Side chains at the interface of a minibinder and a phosphatidylethanolamine-binding protein

Our target was a phosphatidylethanolamine-binding protein from unclassified Bdellovibrionales, possibly a single domain of it: MQLQSDALDYEGRFDSRYTCDLDNSSPELRWDDPPEGTRSFAVVAEDLDHRTGPFTHWLIYRIPPQIRHLPAGIPAQESLPNGIRQGLNGFGKLGYTGPCPPYQDRAHHYRVRIFALSEDPEIPARITREALLERLKPLTLAEGELFGEYARIAKKAG

Our starting point was this 65-residue minibinder: GMSKEEQKKEIRRLLKEIYVEEGKPASPGDDMMEELKDELKDEKFRKWSIKFLRFRLEELRRAKQ

A model of the two together, with the target as the first chain:
């Protein structure tokens, strides 16, 4: 199962529209070839280079099994149409918060994972990453992932 | 552009059609509208929902062709 997004250029860098440096909008996501028996999807986005270990940027789940595309700009709400839900990110906010590494850091590496699940489990709104991953583990039929990177241009007046 | 009430009516219509295309009763669409009543107050939410649900319905219909 392959996960793709137009938010990354061919060098794998996030467009600033999807980061704290501009719109902070969620990227569009596309995937294909889920295994037979898929009943729902979940997506987890994380900063792999955060000082305290993987840092949550996005949790979205209960995605219907026929869906292959999520449009960009998903609102910061715990409930979305068609039963889709979003959890809390590491910033304490619902939904997506884009890359925002410290200015002095080299590029941080982000991983977006999609899980094809054998069930559509009852998962509470506002769930955290660890709680979500624990619930997903026994249900996961396949995974897809993509990697992106982002570094902020240092802002220095004069 | 669509008014708030026109957007809500469109979202309700799209949800009902999606359930029917999935082989389900349309009535869960009304339950979803009630569940989302607070979210539906936000214009960005209504606009994104219409975009998503229209795309969703098109995909369901293509899969049947």
């Amino acid at each position: 199962m392959q996960l793709q997004s137009d938010a990354l250029d061919y060098e794998g860098r996030f467009d600033s529209r999807y980061t704290c440096d501009l719109d902070n909008s969620s990227p569009e996501l596309r995937w294909d070839d889920p295994p037979e028996g898929t009943r729902s999807f979940a997506v987890v986005a994380e900063d792999l280079d955060h000082r305290t270990g993987p840092f949550t940027h996005w949790l979205i789940y209960r995605i219907p099994p026929q869906i292959r595309h999520l449009p960009a700009g998903i609102p910061a709400q715990e409930s979305l149409p068609n039963g889709i839900r979003q959890g809390l990110n590491g910033f304490g906010k619902l939904g997506y918060t884009g890359p925002c590494p410290p200015y002095q850091d080299r590029a941080h590496h982000y991983r977006v994972r999609i899980f094809a699940l054998s069930e559509d489990p009852e998962i509470p709104a506002r769930i955290t990453r660890e709680a979500l991953l624990e619930r997903l583990k026994p249900l996961t039929l396949a995974e897809g992932e993509l990697f992106g990177e982002y570094a902020r241009i240092a802002k220095k007046a004069g | 552009g669509m008014s708030k009430e026109e957007q809500k009516k469109e979202i309700r219509r799209l949800l009902k059609e999606i359930y029917v295309e999935e082989g389900k009763p349309a009535s869960p669409g009304d339950d979803m509208m009630e569940e989302l009543k607070d979210e539906l107050k936000d214009e960005k939410f209504r606009k994104w929902s219409i975009k998503f649900l229209r795309f969703r319905l098109e995909e369901l219909r293509r899969a049947k062709q």

The site ran from P64 to R85 of the target, mostly loop, with nonpolar side chains such as I67, P71, I74, P75, L80, P81 and I84 among polar ones. The binder met it with M32, L36 and E39 from helix 2, and with one face of helix 3, from F45 to R56. Every structure and binding outcome here came from computation, not experiment. Each mutant was built on, and compared with, the best design so far, the incumbent. Replacements always refer to the binder.

We began with F45->R + F52->Y + F55->Y + L60->I, and predicted affinity was severely compromised. In helix 3, F45 had rested on the target's P75, Q77, L80 and P81, F52 on I67, P71 and I84, and F55 on H69, while L60 had no lasting contact. The mutant could not be placed reliably. A charge at 45 or a hydroxyl at 52 may have suited those nonpolar surfaces poorly, but no replacement could be singled out.

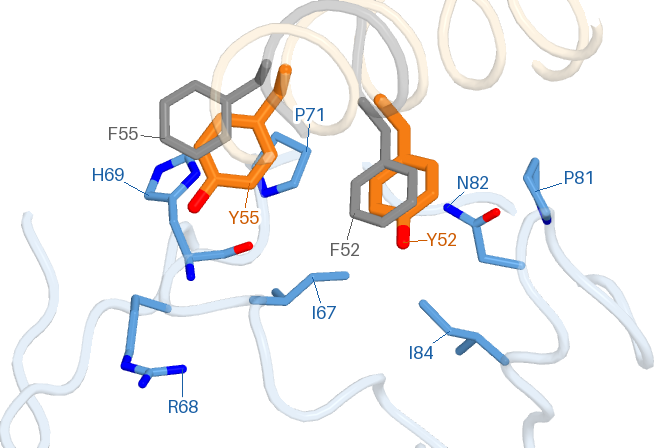
F52->Y and F55->Y near the target's I67, H69, P71 and I84, with old side chains gray, new ones orange and target residues blue. The close-ups each come from a single predicted structure, whose polar contacts are dashed; the discussion ignores those that don't recur across predictions.

With K51->I, the binder's modelled hold on the target loosened. The lysine, in helix 3, had lain against the target's P71. Isoleucine would seem a reasonable partner for a proline ring, but no dependable pose emerged, and the contacts offered no explanation.

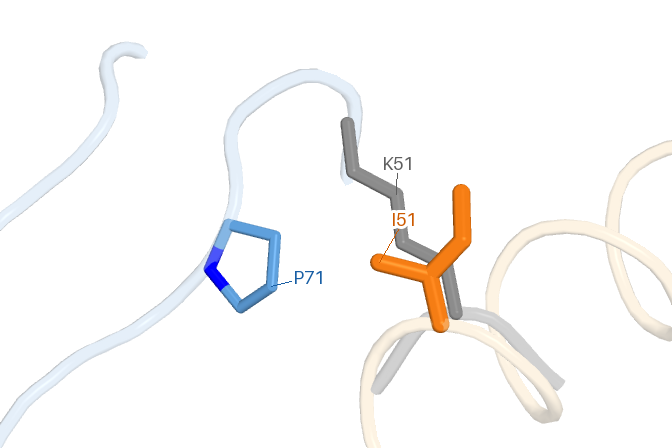
K51->I beside the target's P71.

For L15->E, the prediction was much weaker binding. This helix 1 leucine only grazed the target's P81 and N82, yet without it the binder's position became uncertain. Perhaps it supported the packing of the binder's own helices, where a carboxylate would be costly.

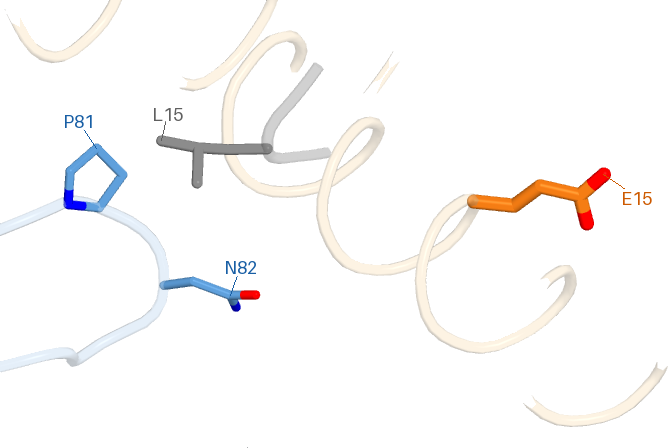
L15->E, overlaid on the incumbent's pose, with the target's P81 and N82.

Computed affinity after F45->L + F52->M stood far below the incumbent's. The rings that had covered the target around L80 and I67 both became aliphatic chains, and no clear binding mode remained. Hydrophobicity alone was apparently insufficient at one or both positions.

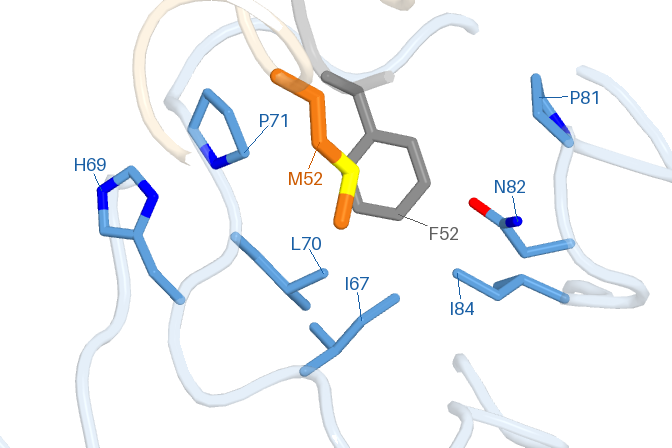
F52->M among the target's I67, L70, P71, P81 and I84.

In the W48->L mutant, the modelled interaction was greatly weakened. The helix 3 tryptophan had packed against the target's I74, P75 and L80 and hydrogen-bonded to the backbone of A72. Leucine has neither the broad ring nor the NH donor, which probably explains why the mutant had no trustworthy pose.

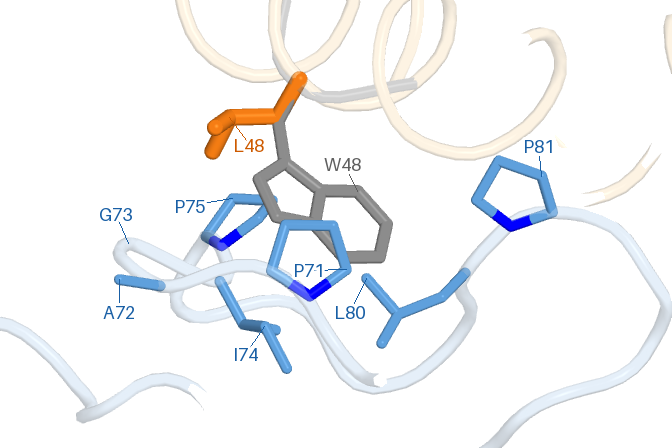
W48->L, overlaid on the incumbent's pose, with the target's P71 to P75, L80 and P81.

P28->A made predicted binding stronger, and this mutant became the incumbent. Neither residue at this helix 2 position kept contact with the target. Elsewhere, the binder's Y19 gained a hydrogen bond to the target's N82, and its S49 left P81. The effect was presumably indirect, perhaps because alanine let the helix settle differently.

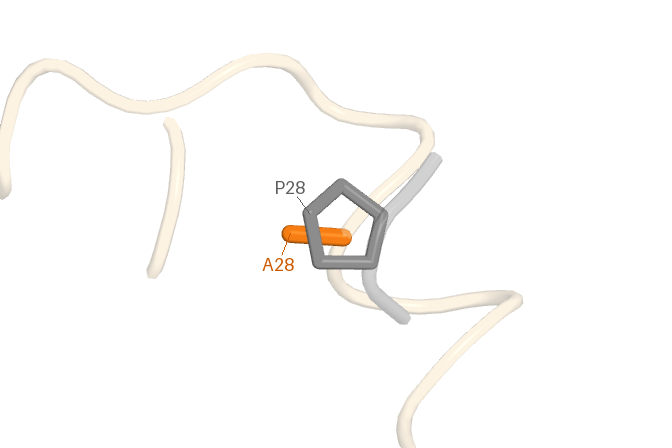
P28->A, with no target residue near enough to be drawn.

Under M32->Y + F52->M, predicted affinity was badly compromised. M32, in helix 2, had leaned on the target's N82, and F52 on the nonpolar patch around I67; the new complex could not be modelled with confidence. Methionine at 52 had again accompanied a large loss, but again with a second replacement that could have been responsible.

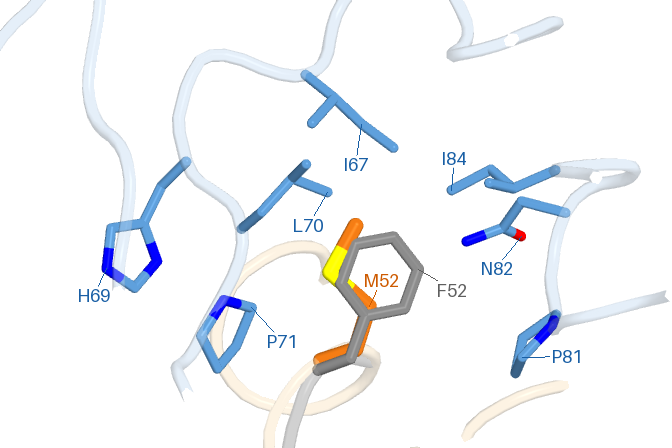
F52->M with the target's I67, L70, P71, P81 and I84.

With Q7->E + L36->F + F55->N + R56->Y, the computed hold tightened, and all four were carried forward. Position 7, in helix 1, stayed clear of the target, and F36 covered the target's S79, L80 and P81 just as leucine had. N55 traded packing on H69 for a hydrogen bond to its backbone. Where R56 had touched Q66 and I67, tyrosine lay against P64, I67 and N82. Meanwhile the binder's Y19 and M32 lost contact with N82, and W48 lost its bond to A72. The new contacts at 55 and 56 were plausible sources of the gain, though neither was isolated.

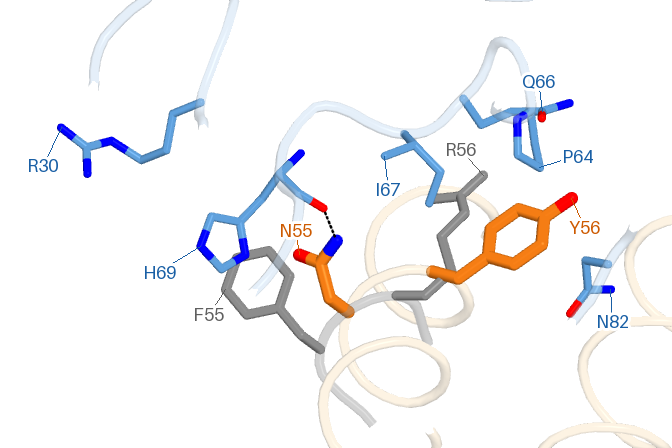
R56->Y and F55->N near the target's P64, Q66, I67, H69 and N82.

For F36->L + K51->I, the prediction was improved binding, giving a new incumbent. The restored leucine met the target's S79, L80 and P81, as the ring had, and I51 took over the lysine's contact with P71. The binder's M32 returned to N82, and W48 regained its bond to the A72 backbone. Recall that K51->I alone had hurt the starting design. Either its effect depended on the surrounding sequence, or the return to leucine outweighed it.

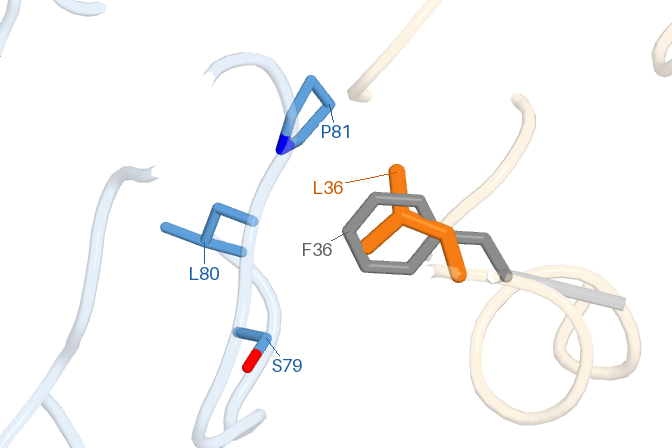
F36->L against the target's S79, L80 and P81.

Modelled affinity after Y56->M stood below the incumbent's. Methionine reached the same target residues, P64, I67 and N82, and the binder's E22 even gained a hydrogen bond to Q66. The contacts thus did not explain the loss; a flexible chain may simply have fitted less snugly than a flat ring.

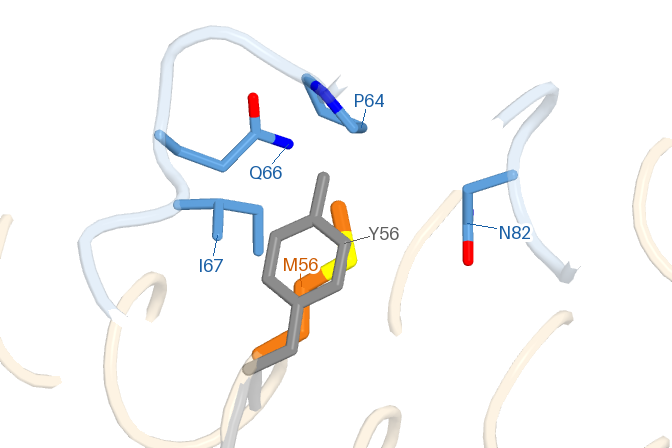
Y56->M with the target's P64, Q66, I67 and N82.

In the E39->K + E59->K mutant, the predicted interaction was sharply weakened. E39 had packed on the target's Q77, whereas lysine only brushed Q77 and S79. Position 59, in helix 3, went from skimming Q66 and R68 to skimming H69. The binder's W48 lost its backbone bonds to P71 and A72, and I51 left P71, although W48 picked up P81 and Y56 picked up Q66. The added positive charge may have shifted the binder on a site bearing R68 and R85.

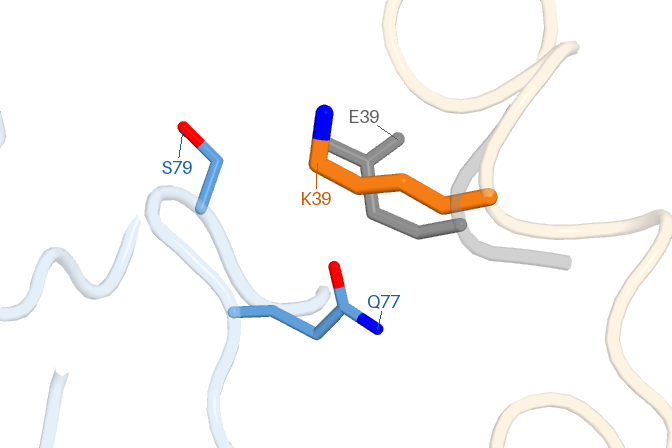
E39->K beside the target's Q77 and S79.

Y56->F made little difference to computed binding, and the incumbent stayed. Phenylalanine kept the contacts with the target's P64, I67 and N82, while the binder's E59 settled against R68. The hydroxyl therefore seemed dispensable as long as the ring remained.

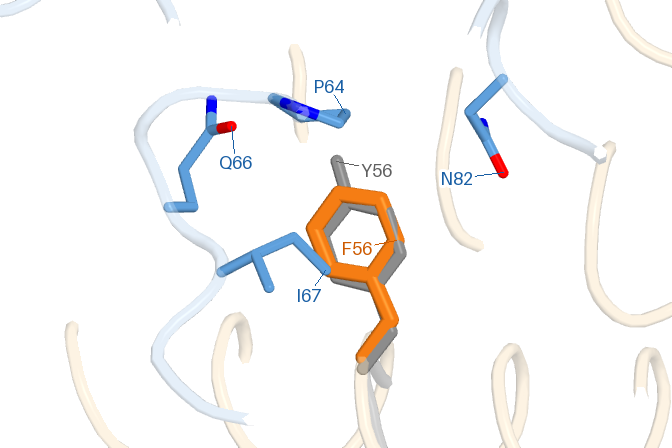
Y56->F with the target's P64, Q66, I67 and N82.

Predicted affinity for F52->Q was heavily compromised. In the incumbent, this phenylalanine sat among the target's I67, L70, P71, P81 and I84; with glutamine, no credible pose was found. An amide there would shed water without finding good hydrogen-bond partners. Since this replacement came alone, it was direct evidence for the importance of F52.

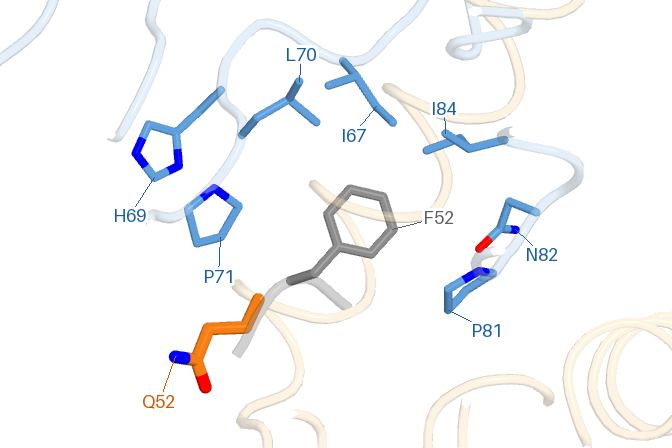
F52->Q, overlaid on the incumbent's pose, among the target's I67, L70, P71, P81 and I84.

With Y56->S, the modelled hold loosened dramatically. Serine lost the target's P64 and N82 and scarcely reached I67. New contacts from the binder's E22 to Q66 and E59 to R68 did not compensate. The series at 56 now suggested a need for bulk, preferably aromatic: phenylalanine matched tyrosine, methionine fell short, and serine fell far short.

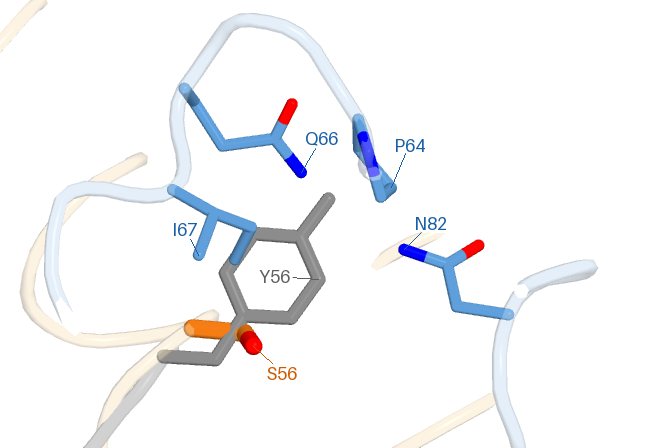
Y56->S with the target's P64, Q66, I67 and N82.

For E39->D + F45->W + F52->W + N55->L, the prediction was far weaker binding. The tryptophans kept the old contacts and added more: W45 hydrogen-bonded to the target's Q77 and the S79 backbone, and W52 reached P64 and bonded to N82. The binder's S49 also met P81. But the shorter D39 hardly reached Q77, L55 packed on H69 without a hydrogen bond, and the binder's L36 came away from S79, L80 and P81 entirely. The larger rings may have pushed helix 2 off the surface, although the blame could not be divided.

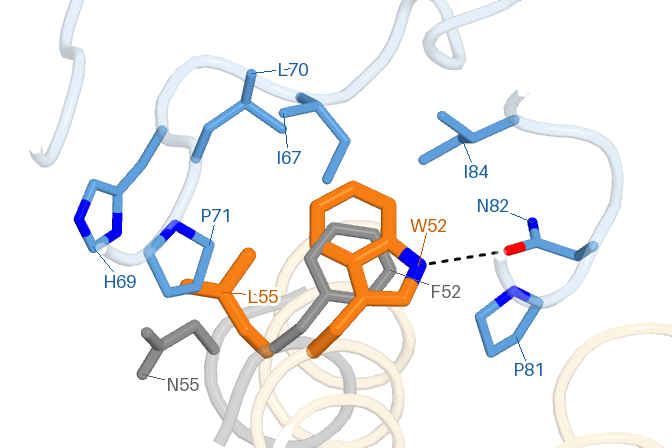
F52->W and N55->L near the target's I67, H69, L70, P71, N82 and I84.

Computed affinity after A26->S + F45->Y + N55->E + Q65->R stood about level with that of the incumbent, which was retained. Positions 26, in helix 2, and 65, at the binder's end, made no lasting target contact. Y45 kept the phenylalanine's partners and added a hydrogen bond to the target's S79 backbone, and E55 bonded to H69 as asparagine had. Both seemed tolerated, though offsetting effects remained possible.

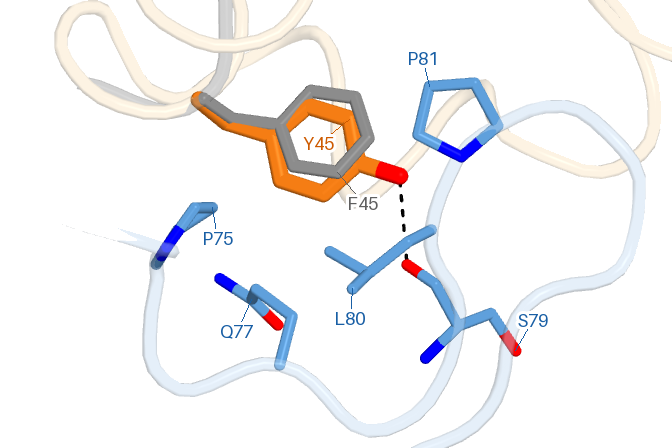
F45->Y with the target's P75, Q77, S79, L80 and P81.

The best design overall was therefore the F36->L + K51->I mutant, which differed from the start by Q7->E + P28->A + K51->I + F55->N + R56->Y. It had a confidently modelled interface and was predicted to bind far better than the starting design: GMSKEEEKKEIRRLLKEIYVEEGKPASAGDDMMEELKDELKDEKFRKWSIIFLRNYLEELRRAKQ

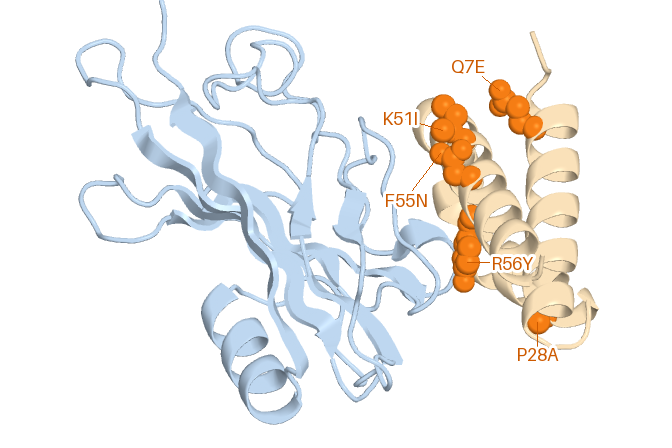
The final complex, target pale blue and binder pale orange, with side chains that differ from the start as orange spheres.

So what did this target want? The predictions favored a row of aromatic side chains along binder helix 3. The clearest cases were tryptophan at 48, covering the target's I74, P75 and L80 and bonding to the P71 and A72 backbone; phenylalanine at 52, amid I67, L70, P71, P81 and I84; and tyrosine or phenylalanine at 56, against P64, I67 and N82. Evidence from combined replacements also favored phenylalanine or tyrosine at 45, and a hydrogen-bonding partner for H69 at 55.

Around that row, the best model placed the binder's M32 on N82, L36 on S79 to P81, E39 on Q77, I51 on P71 and L60 on Q66, with a salt bridge from E35 to R85. Away from the main contacts, the predictions favored leucine over glutamate at 15 and alanine over proline at 28.

They argued against leucine at 48, glutamine at 52, a small or flexible side chain at 56, and lysines at 39 and 59 together. They also cautioned against enlarging rings just to add contacts, since the mutant with tryptophans at both 45 and 52 lost its packing at L36 and fared far worse.